Side-chain swaps in an antibody against a DUF1871 protein

The target is a DUF1871 domain-containing protein from Actinomycetes, possibly one domain of the full protein. Its site combines a helical surface with an adjoining loop.

Target sequence: MTTEDLDESARRQGNLRYLLNLWDPIGVADLVQDEYDCLLAPLWRRLSSGSSRADISEYLWYELEEHFGLDPAAHGVDAFANRLVALAGAWDGMTRER

Starting antibody Fv: VH: QVQLQESGPGLVKPSETLSLTCTVSGFSVTSNSGHWVRQAPGKGLEWLGVINKNGDTLYNTPFTSRLTISVDTSKNQFSLKLSSVTAADTAVYYCARSEEKAFDHWGQGTLVTVSS VL: EIVLTQSPDFQSVTPKEKVTITCRASQSVYFGLHWYQQKPDQSPKLLIKHATESVSGIPSRFSGSGSGTDFTLTINSLEAEDAATYYCQQDYKSPATFGQGTKLEIK

Computed backbone of the complex, before any changes:
């Protein structure tokens, strides 16, 4: 694993963190940037293994309801899941377009 | 239609408190974060602080001892108080809302001059 | 705090030319970079959000690119009304910070 591979992995994780803070279902991202860090590893594993948008939506629905105590229907789960899948889809294509 | 408008005295004496109100329409102060940003004459933009839709605040470090941001949900307003002002606090003061963290709507700005 | 450094500070440009303005962050802000236009005696106006995303009501000649530390605002065919000061702003880490500004004037 090269220094460039480590830098790219960190960049991808940071982009995932940023998207979680844009979504911000609790409404605290203007104050803190780490509220959703507990979702990073589970989402990274699912996105890296090619989970479908539906599987991502199901995971997010569970977390909103069971961990955050929020109504998942109020937080655009499917739209956000699409955004996450789109982010992950770009990860492979960037390295091949030289 | 989303609108923000700053109001308050344009002249404040040194050592006194600068007090401004942002009146909001087209959205609720409980639906988006409100921010204060200032611009000294001929200078760039400086972020002062935020009040989120839950009423929590965060202030830029140089202002933590002097700045208070508050909300009045019944009037759909949020406000700024900056104590112990000096000539260095002379600036145009803007209120703004954030949507997905971008400042997508700004007030017109109001000049506050600190002068004896 | 995260420092944003814009380049150039000032640029005199001919209408219809392509203009680029850069913003460099002192550390990665990922996609958390926005561009604003400010005309004399006016409030800032959001042009580009999240580094690359278009904003409703903004002419398509404005585009943004980059992520991480290096960002560019492009005006593909400059119009006379584009004479203004342009600011980048990061939202990734508090406090929110702005670049020093880039002033564009028409030749």
């Amino acid at each position: 694993m090269t220094t460039e591979d480590l830098d790219e992995s960190a960049r991808r994780q940071g982009n995932l963190r940023y998207l979680l803070n844009l979504w911000d279902p609790i409404g605290v991202a203007d104050l803190v940037q780490d509220e959703y860090d507990c979702l990073l590893a589970p989402l990274w594993r699912r996105l890296s293994s090619g989970s479908s948008r539906a599987d991502i939506s199901e995971y997010l629905w569970y977390e909103l309801e069971e961990h955050f105590g929020l109504d998942p229907a109020a937080h655009g789960v499917d739209a956000f899941a699409n955004r996450l899948v789109a982010l992950a889809g770009a990860w492979d294509g960037m390295t091949r377009e030289r | 239609q989303v609108q923000l408008q700053e109001s308050g005295p344009g002249l404040v004496k040194p050592s006194e408190t600068l007090s401004l109100t942002c009146t909001v329409s087209g959205f609720s102060v409980t639906s988006n974060s409100g921010h204060w940003v200032r611009q000294a004459p001929g200078k760039g933009l400086e972020w002062l602080g935020v009040i989120n839709k839950n009423g929590d605040t965060l202030y830029n470090t140089p202002f933590t001892s002097r700045l208070t941001i508050s909300v009045d949900t019944s009037k759909n307003q949020f406000s700024l108080k900056l104590s112990s002002v000096t000539a260095a606090d002379t600036a145009v003061y803007y209120c703004a809302r954030s949507e997905e963290k971008a400042f997508d709507h700004w007030g017109q700005g109001t000049l506050v001059t600190v002068s004896s | 705090e995260i420092v944003l450094t814009q380049s150039p500070d000032f640029q005199s440009v001919t209408p219809k030319e392509k203009v680029t303005i850069t913003c460099r962050a002192s550390q990665s802000v990922y996609f958390g970079l926005h561009w604003y236009q400010q005309k004399p005696d006016q409030s800032p106006k959001l042009l580009i959000k999240h580094a690359t995303e278009s904003v409703s009501g903004i002419p398509s000649r404005f585009s943004g690119s980059g992520s991480g530390t290096d960002f560019t605002l492009t005006i593909n065919s400059l119009e006379a009304e584009d004479a203004a000061t342009y600011y980048c702003q990061q939202d990734y880490k508090s406090p929110a910070t702005f670049g020093q500004g880039t002033k564009l004037e028409i030749k």

Antibody residues are marked heavy or light and numbered sequentially along each chain; all other residues belong to the target. The structures and binding effects are model predictions, so experiments might show something different. Each variant is made from, and compared with, the parent, meaning the best design so far.

Variant 1. What does heavy Glu100→Tyr do in CDR-H3? Result: Computed binding goes down. The glutamate forms a salt bridge with target Arg83, whereas tyrosine rests against Leu22. Heavy Lys101 also loses its hydrogen bond to the Ala29 backbone. The new packing, and a bond gained between light Tyr92 and Gln33, apparently cannot repay these losses.

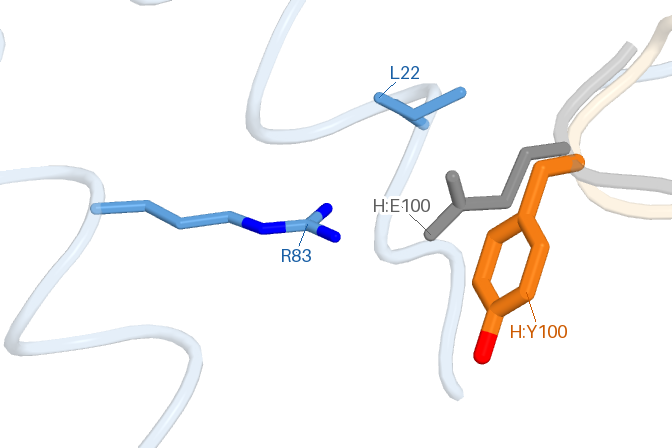
Heavy Glu100→Tyr beside Leu22 and Arg83, with the old side chain gray, the new one orange and target residues blue. Each close-up shows one of several predicted models, with close polar atoms joined by dashes; the text counts only contacts that most of the models share.

Variant 2. How does heavy Ser33→Phe fare in CDR-H1? Result: It is predicted to impair binding severely. Serine hydrogen-bonds to target Asp30, and with phenylalanine no reliable complex emerges. The ring has no hydroxyl to offer and is probably too large here.

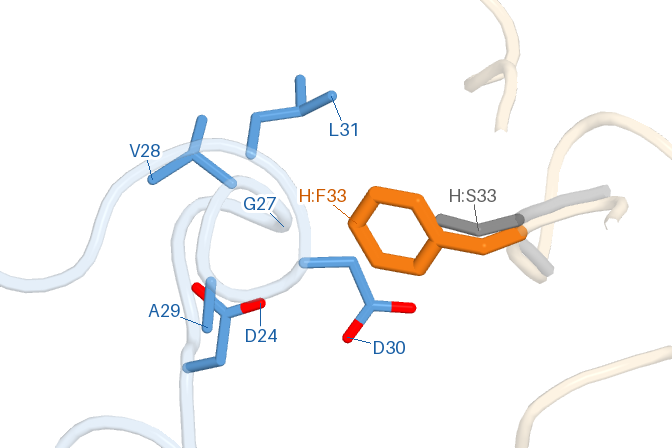
Heavy Ser33→Phe by the target loop, including Gly27, Asp30 and Leu31.

Variant 3. What follows from heavy Thr30→Ser, also in CDR-H1? Result: Computed binding stays about level, and the parent is kept. Neither residue makes lasting contact with the target, which likely explains why losing a methyl group matters so little.

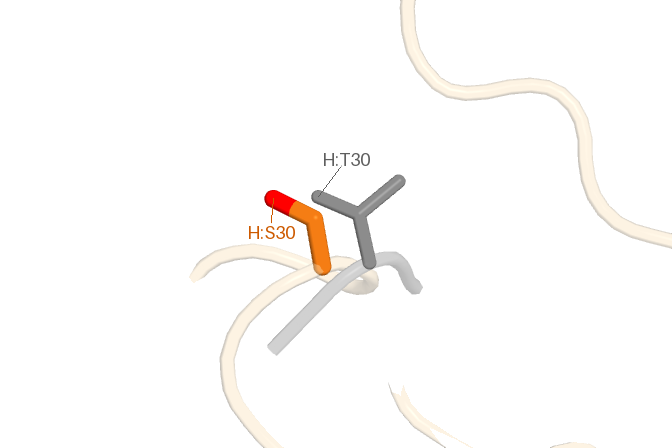
Heavy Thr30→Ser, with no target residue near enough to draw.

Variant 4. What happens with heavy Asp56→Ser in CDR-H2 plus light Phe31→Tyr/Gly32→Leu in CDR-L1? Result: Computed binding goes down sharply. In the parent, light Phe31 lies against target Asn15 and Tyr18, light Gly32 grazes Tyr18, and heavy Asp56 grazes Leu31. The variant cannot be placed with confidence. Leucine may crowd the helix, but no swap is tested alone.

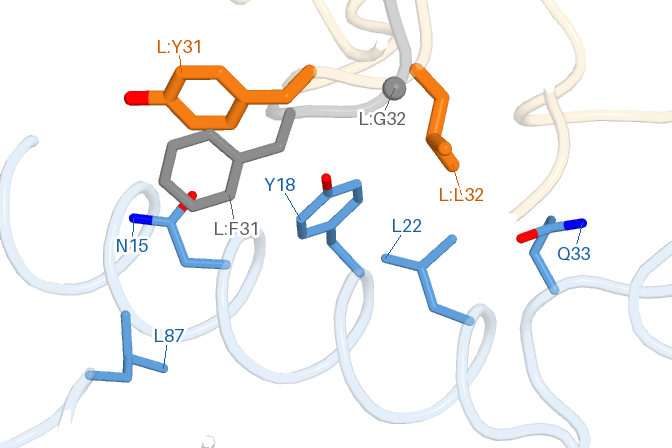
Light Phe31→Tyr/Gly32→Leu near target Asn15, Tyr18 and Leu22.

Variant 5. How does heavy Ser98→Tyr in CDR-H3 compare? Result: The swap is predicted to impair binding greatly. Serine sits just within reach of target Asp30, and the tyrosine version has no dependable binding geometry. This suggests there is little room for a ring beside the aspartate.

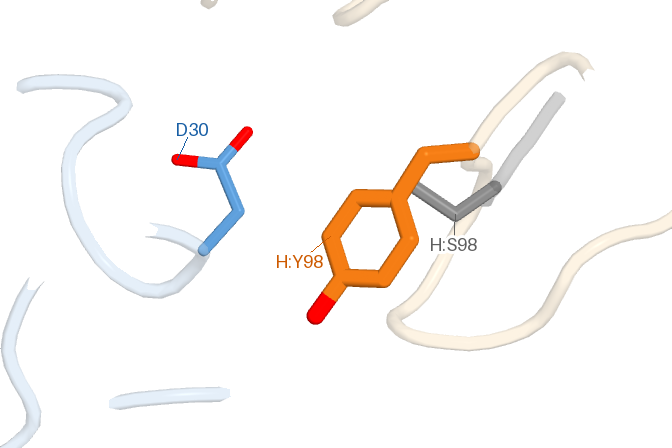
Heavy Ser98→Tyr beside target Asp30.

Variant 6. What does heavy Ser33→Lys do in CDR-H1? Result: Computed binding goes far down. Lysine could in principle pair with target Asp30, yet no credible complex forms. Together with the phenylalanine result, this suggests the position needs a short hydrogen-bonding side chain, and that complementary charge is not enough.

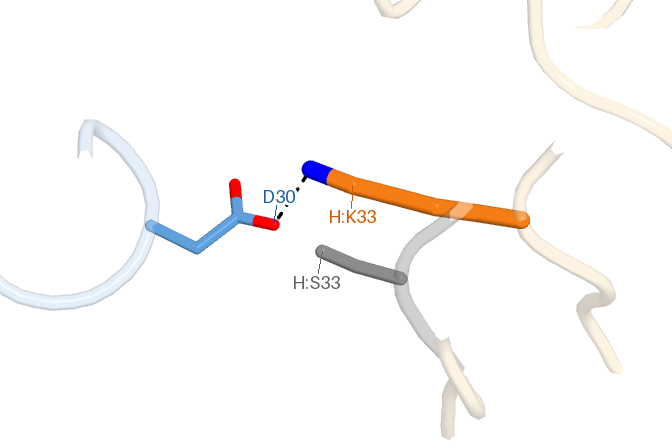
Heavy Ser33→Lys beside target Asp30.

Variant 7. What comes of heavy Asp56→Ile/Leu58→Phe in CDR-H2 with light Lys93→Asn in CDR-L3? Result: The set is predicted to impair binding. The antibody shifts, giving up the packing of heavy position 58 on target Leu31 and of light position 93 on Gln33. Heavy Ile56 finds no steady partner. Heavy Ser33 loses its bond to Asp30, which heavy Asn52 takes up while leaving Gly27 and Leu31. The disturbed hold on the loop probably outweighs new light-chain packing on Tyr18.

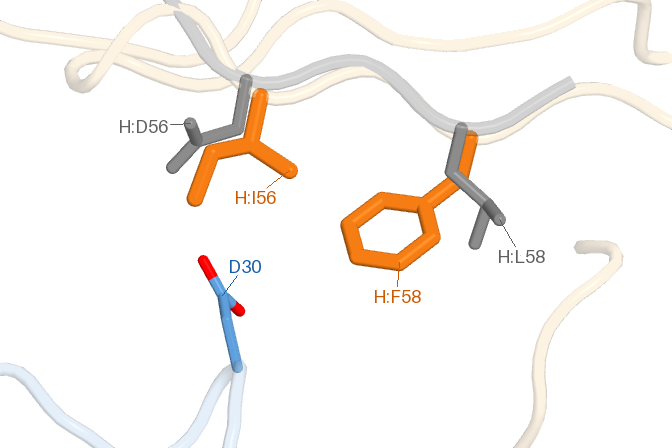
Heavy Asp56→Ile/Leu58→Phe near target Asp30, with the old binder laid onto the new pose.

Variant 8. How does heavy Lys53→Arg fare in CDR-H2? Result: Computed binding goes up, and this becomes the parent. Lysine only brushes target Ile26 and Gly27, while arginine hydrogen-bonds to the Pro25 backbone. Its longer reach and broad guanidinium group plausibly suit the loop's exposed carbonyls.

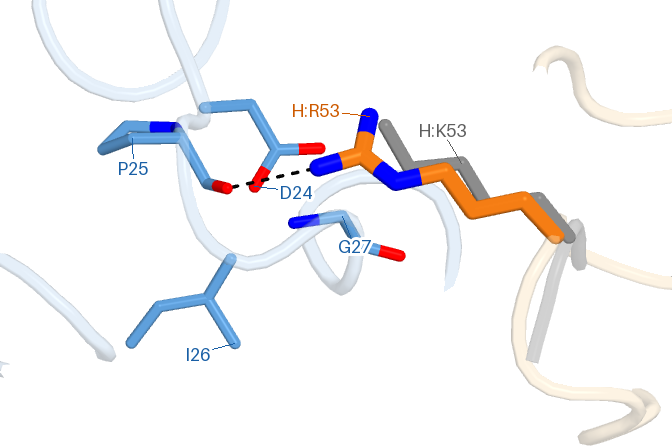
Heavy Lys53→Arg by target Asp24, Pro25, Ile26 and Gly27.

Variant 9. What is the effect of heavy Arg53→His/Asp56→Phe/Lys101→Pro, across CDR-H2 and CDR-H3? Result: Computed binding goes down steeply. In the parent, heavy Arg53 bonds to target Pro25, while heavy Lys101 leans on Leu22, bonds to the Ala29 backbone and pairs with Asp30. Replacing both may explain why the variant finds no trustworthy placement, and proline could also distort CDR-H3.

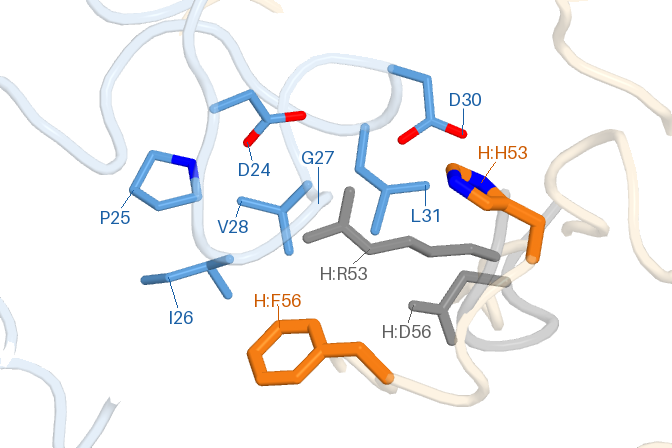
Heavy Arg53→His/Asp56→Phe along the target loop, including Pro25, Val28 and Leu31.

Variant 10. What about heavy Arg53→His/Glu100→Phe/Lys101→Gln in the same loops? Result: These swaps are predicted to impair binding heavily. They remove the charges that pair with target Arg83 and Asp30, along with the arginine that reaches Pro25. The modelled complex is too uncertain to read, and the blame cannot be divided.

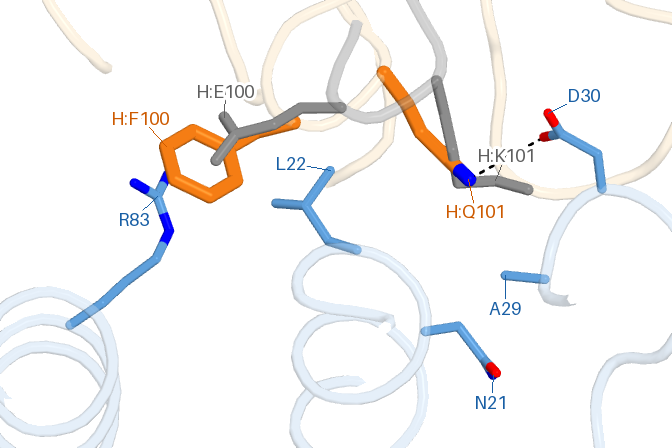
Heavy Glu100→Phe/Lys101→Gln near target Leu22, Ala29, Asp30 and Arg83.

Variant 11. What does heavy Arg53→Tyr do alone? Result: Computed binding goes down by a wide margin. Tyrosine bonds to the backbone of target Ile26 instead of Pro25. Heavy Ser33 and heavy Ser98 gain contact with Asp30, but heavy Lys101 loses its salt bridge there. Arginine's reach or positive charge may suit this acidic loop better.

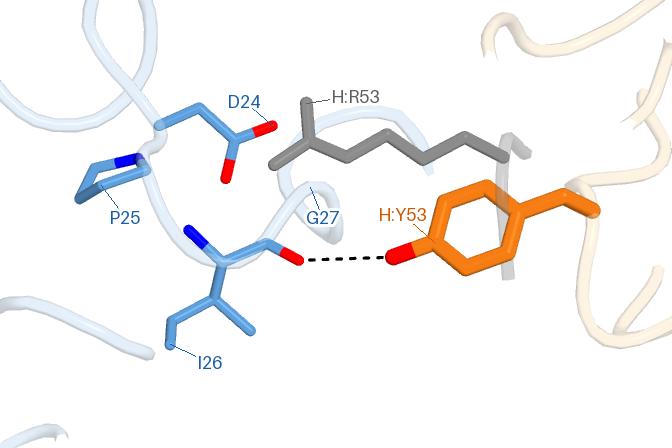
Heavy Arg53→Tyr by target Asp24, Pro25, Ile26 and Gly27.

Variant 12. How does light Lys93→Tyr in CDR-L3 compare? Result: It is predicted to improve binding and is carried forward. Both side chains merely skim target Gln33, so direct contact does not explain the gain. Elsewhere, heavy Lys101 and light Tyr92 settle against Tyr18, while light Ser94 loses a bond to the Asp30 backbone. The benefit may be indirect.

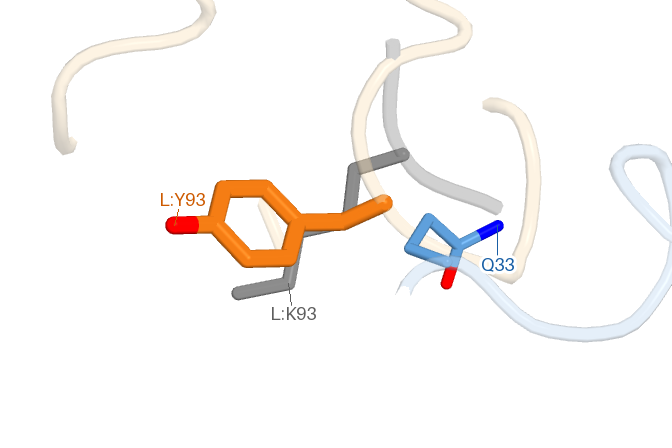
Light Lys93→Tyr beside target Gln33.

Variant 13. What happens with heavy Asn54→His/Glu99→Asp, in CDR-H2 and CDR-H3, plus light Asp91→Ala in CDR-L3? Result: Computed binding goes up, and all three swaps enter the parent. Heavy His54 keeps the bond to the target Ile26 backbone, and heavy position 99 still has no steady contact. Light Ala91 gives up the aspartate's hydrogen bond to Tyr18, but light His50 forms one, and light Ser94 engages Leu31 and the Asp30 backbone. Some contacts lapse, including that of heavy Arg53 with the Asp24 backbone. The rearrangement may help overall, though no single swap can be credited.

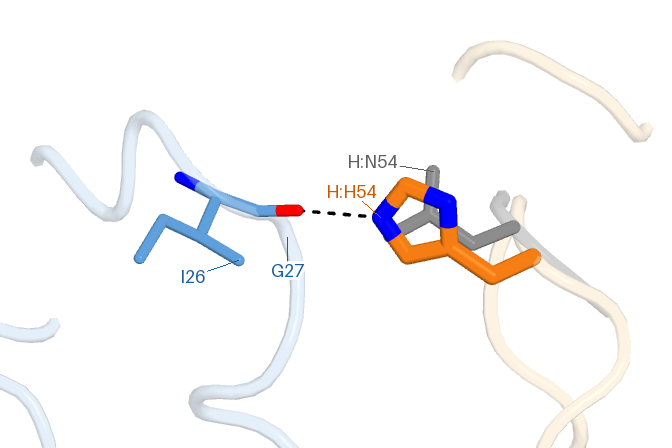
Heavy Asn54→His beside target Ile26 and Gly27.

Variant 14. What follows from heavy Arg53→Gly/Leu58→Ile in CDR-H2 with light Tyr92→Leu in CDR-L3? Result: The combination is predicted to impair binding strongly. Light Tyr92 lies against target Gly14 and Tyr18 and hydrogen-bonds to Arg17 and the Gly14 backbone, bonds a leucine side chain cannot make. Glycine likewise cannot replace arginine at Pro25, and isoleucine may fit Leu31 differently. Any of these could explain the lack of a convincing complex.

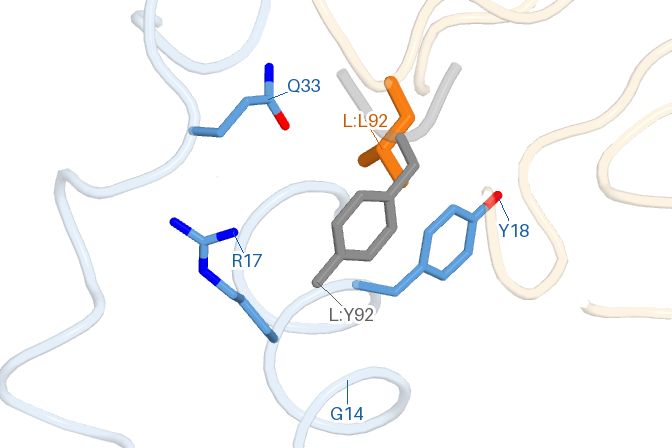
Light Tyr92→Leu among target Gly14, Arg17, Tyr18 and Gln33.

Variant 15. How does light Tyr30→Leu fare in CDR-L1? Result: Computed binding goes down sharply. Tyrosine covers target Arg11 and Gly14, whereas leucine meets Tyr18. Despite some gains elsewhere, heavy Ser33 loses packing on Asp30, heavy Ser98 loses its bond there, and heavy Val50 leaves Leu31. A broad ring on the helix may help align the whole interface.

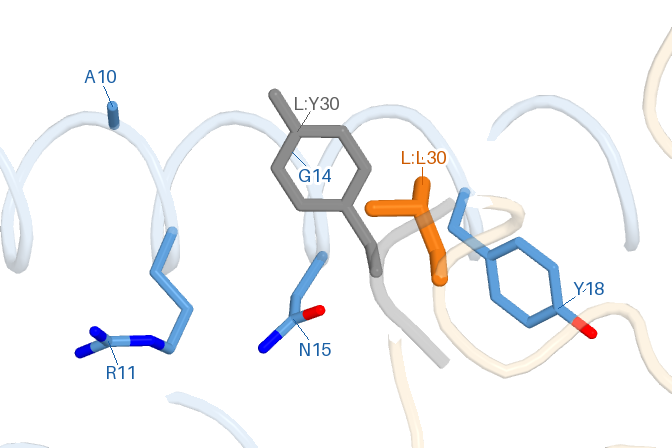
Light Tyr30→Leu near target Arg11, Gly14, Asn15 and Tyr18.

Variant 16. What comes of light Gly32→Leu/His50→Asp/Ser94→Lys, one swap in each light CDR? Result: Together they are predicted to impair binding severely, leaving no well-defined complex. In the parent, light His50 engages target Tyr18 and Leu22, light Ser94 holds Asp30 and Leu31, and light Gly32 borders Tyr18. Added bulk and the lost ring are both plausible causes.

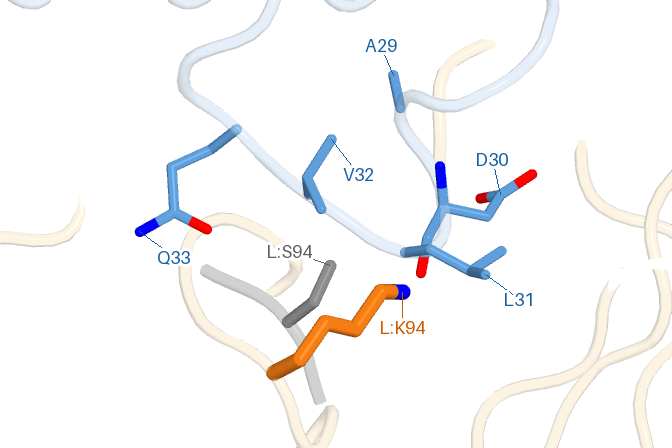
Light Ser94→Lys near target Asp30, Leu31 and Gln33, with the variant laid onto the parent's pose.

Variant 17. What does heavy Asp56→Glu do in CDR-H2? Result: Computed binding is essentially unchanged, so the parent stays. Aspartate grazes target Leu31, and glutamate grazes Val28 as well, while heavy Val50 loses its packing on Leu31. Either acid seems acceptable at this fringe position.

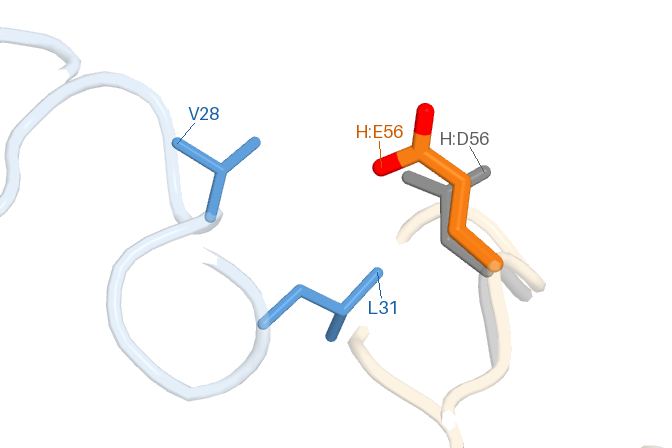
Heavy Asp56→Glu beside target Val28 and Leu31.

The best design is variant 13, carrying heavy Lys53→Arg/Asn54→His/Glu99→Asp and light Asp91→Ala/Lys93→Tyr. Its computed binding is far above that of the starting design, and its interface is predicted with confidence.

Final sequence: VH: QVQLQESGPGLVKPSETLSLTCTVSGFSVTSNSGHWVRQAPGKGLEWLGVINRHGDTLYNTPFTSRLTISVDTSKNQFSLKLSSVTAADTAVYYCARSDEKAFDHWGQGTLVTVSS VL: EIVLTQSPDFQSVTPKEKVTITCRASQSVYFGLHWYQQKPDQSPKLLIKHATESVSGIPSRFSGSGSGTDFTLTINSLEAEDAATYYCQQAYYSPATFGQGTKLEIK

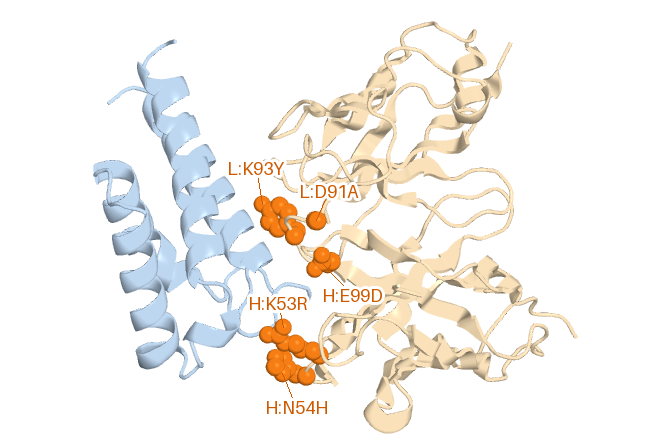
The final complex, with the target pale blue, the antibody pale orange and side chains that differ from the start as orange spheres.

Along the target loop, the predictions favor small hydrogen-bonding side chains around Asp30: heavy Ser33, heavy Ser98 and light Ser94. Heavy Asn52, heavy Arg53 and heavy His54 bond to the backbone from Pro25 to Gly27, with arginine the best residue tried at its position. Heavy Val50 and heavy Leu58 give Leu31 nonpolar partners.

On the helices, the predictions favor rings at light positions 30, 31, 50 and 92, covering the surface from Arg11 to Leu22. They also favor an acid at heavy position 100 facing Arg83, and retain heavy Lys101 between Leu22 and Ala29. Tyrosine is preferred at light position 93, while heavy His54, heavy Asp99 and light Ala91 are supported only as a group.

The changes to avoid, by these predictions, are bulk at heavy positions 33 and 98, tyrosine in place of heavy Arg53 or heavy Glu100, and leucine in place of light Tyr30. Leucine at light position 32 is also suspect, though it appears only alongside other swaps.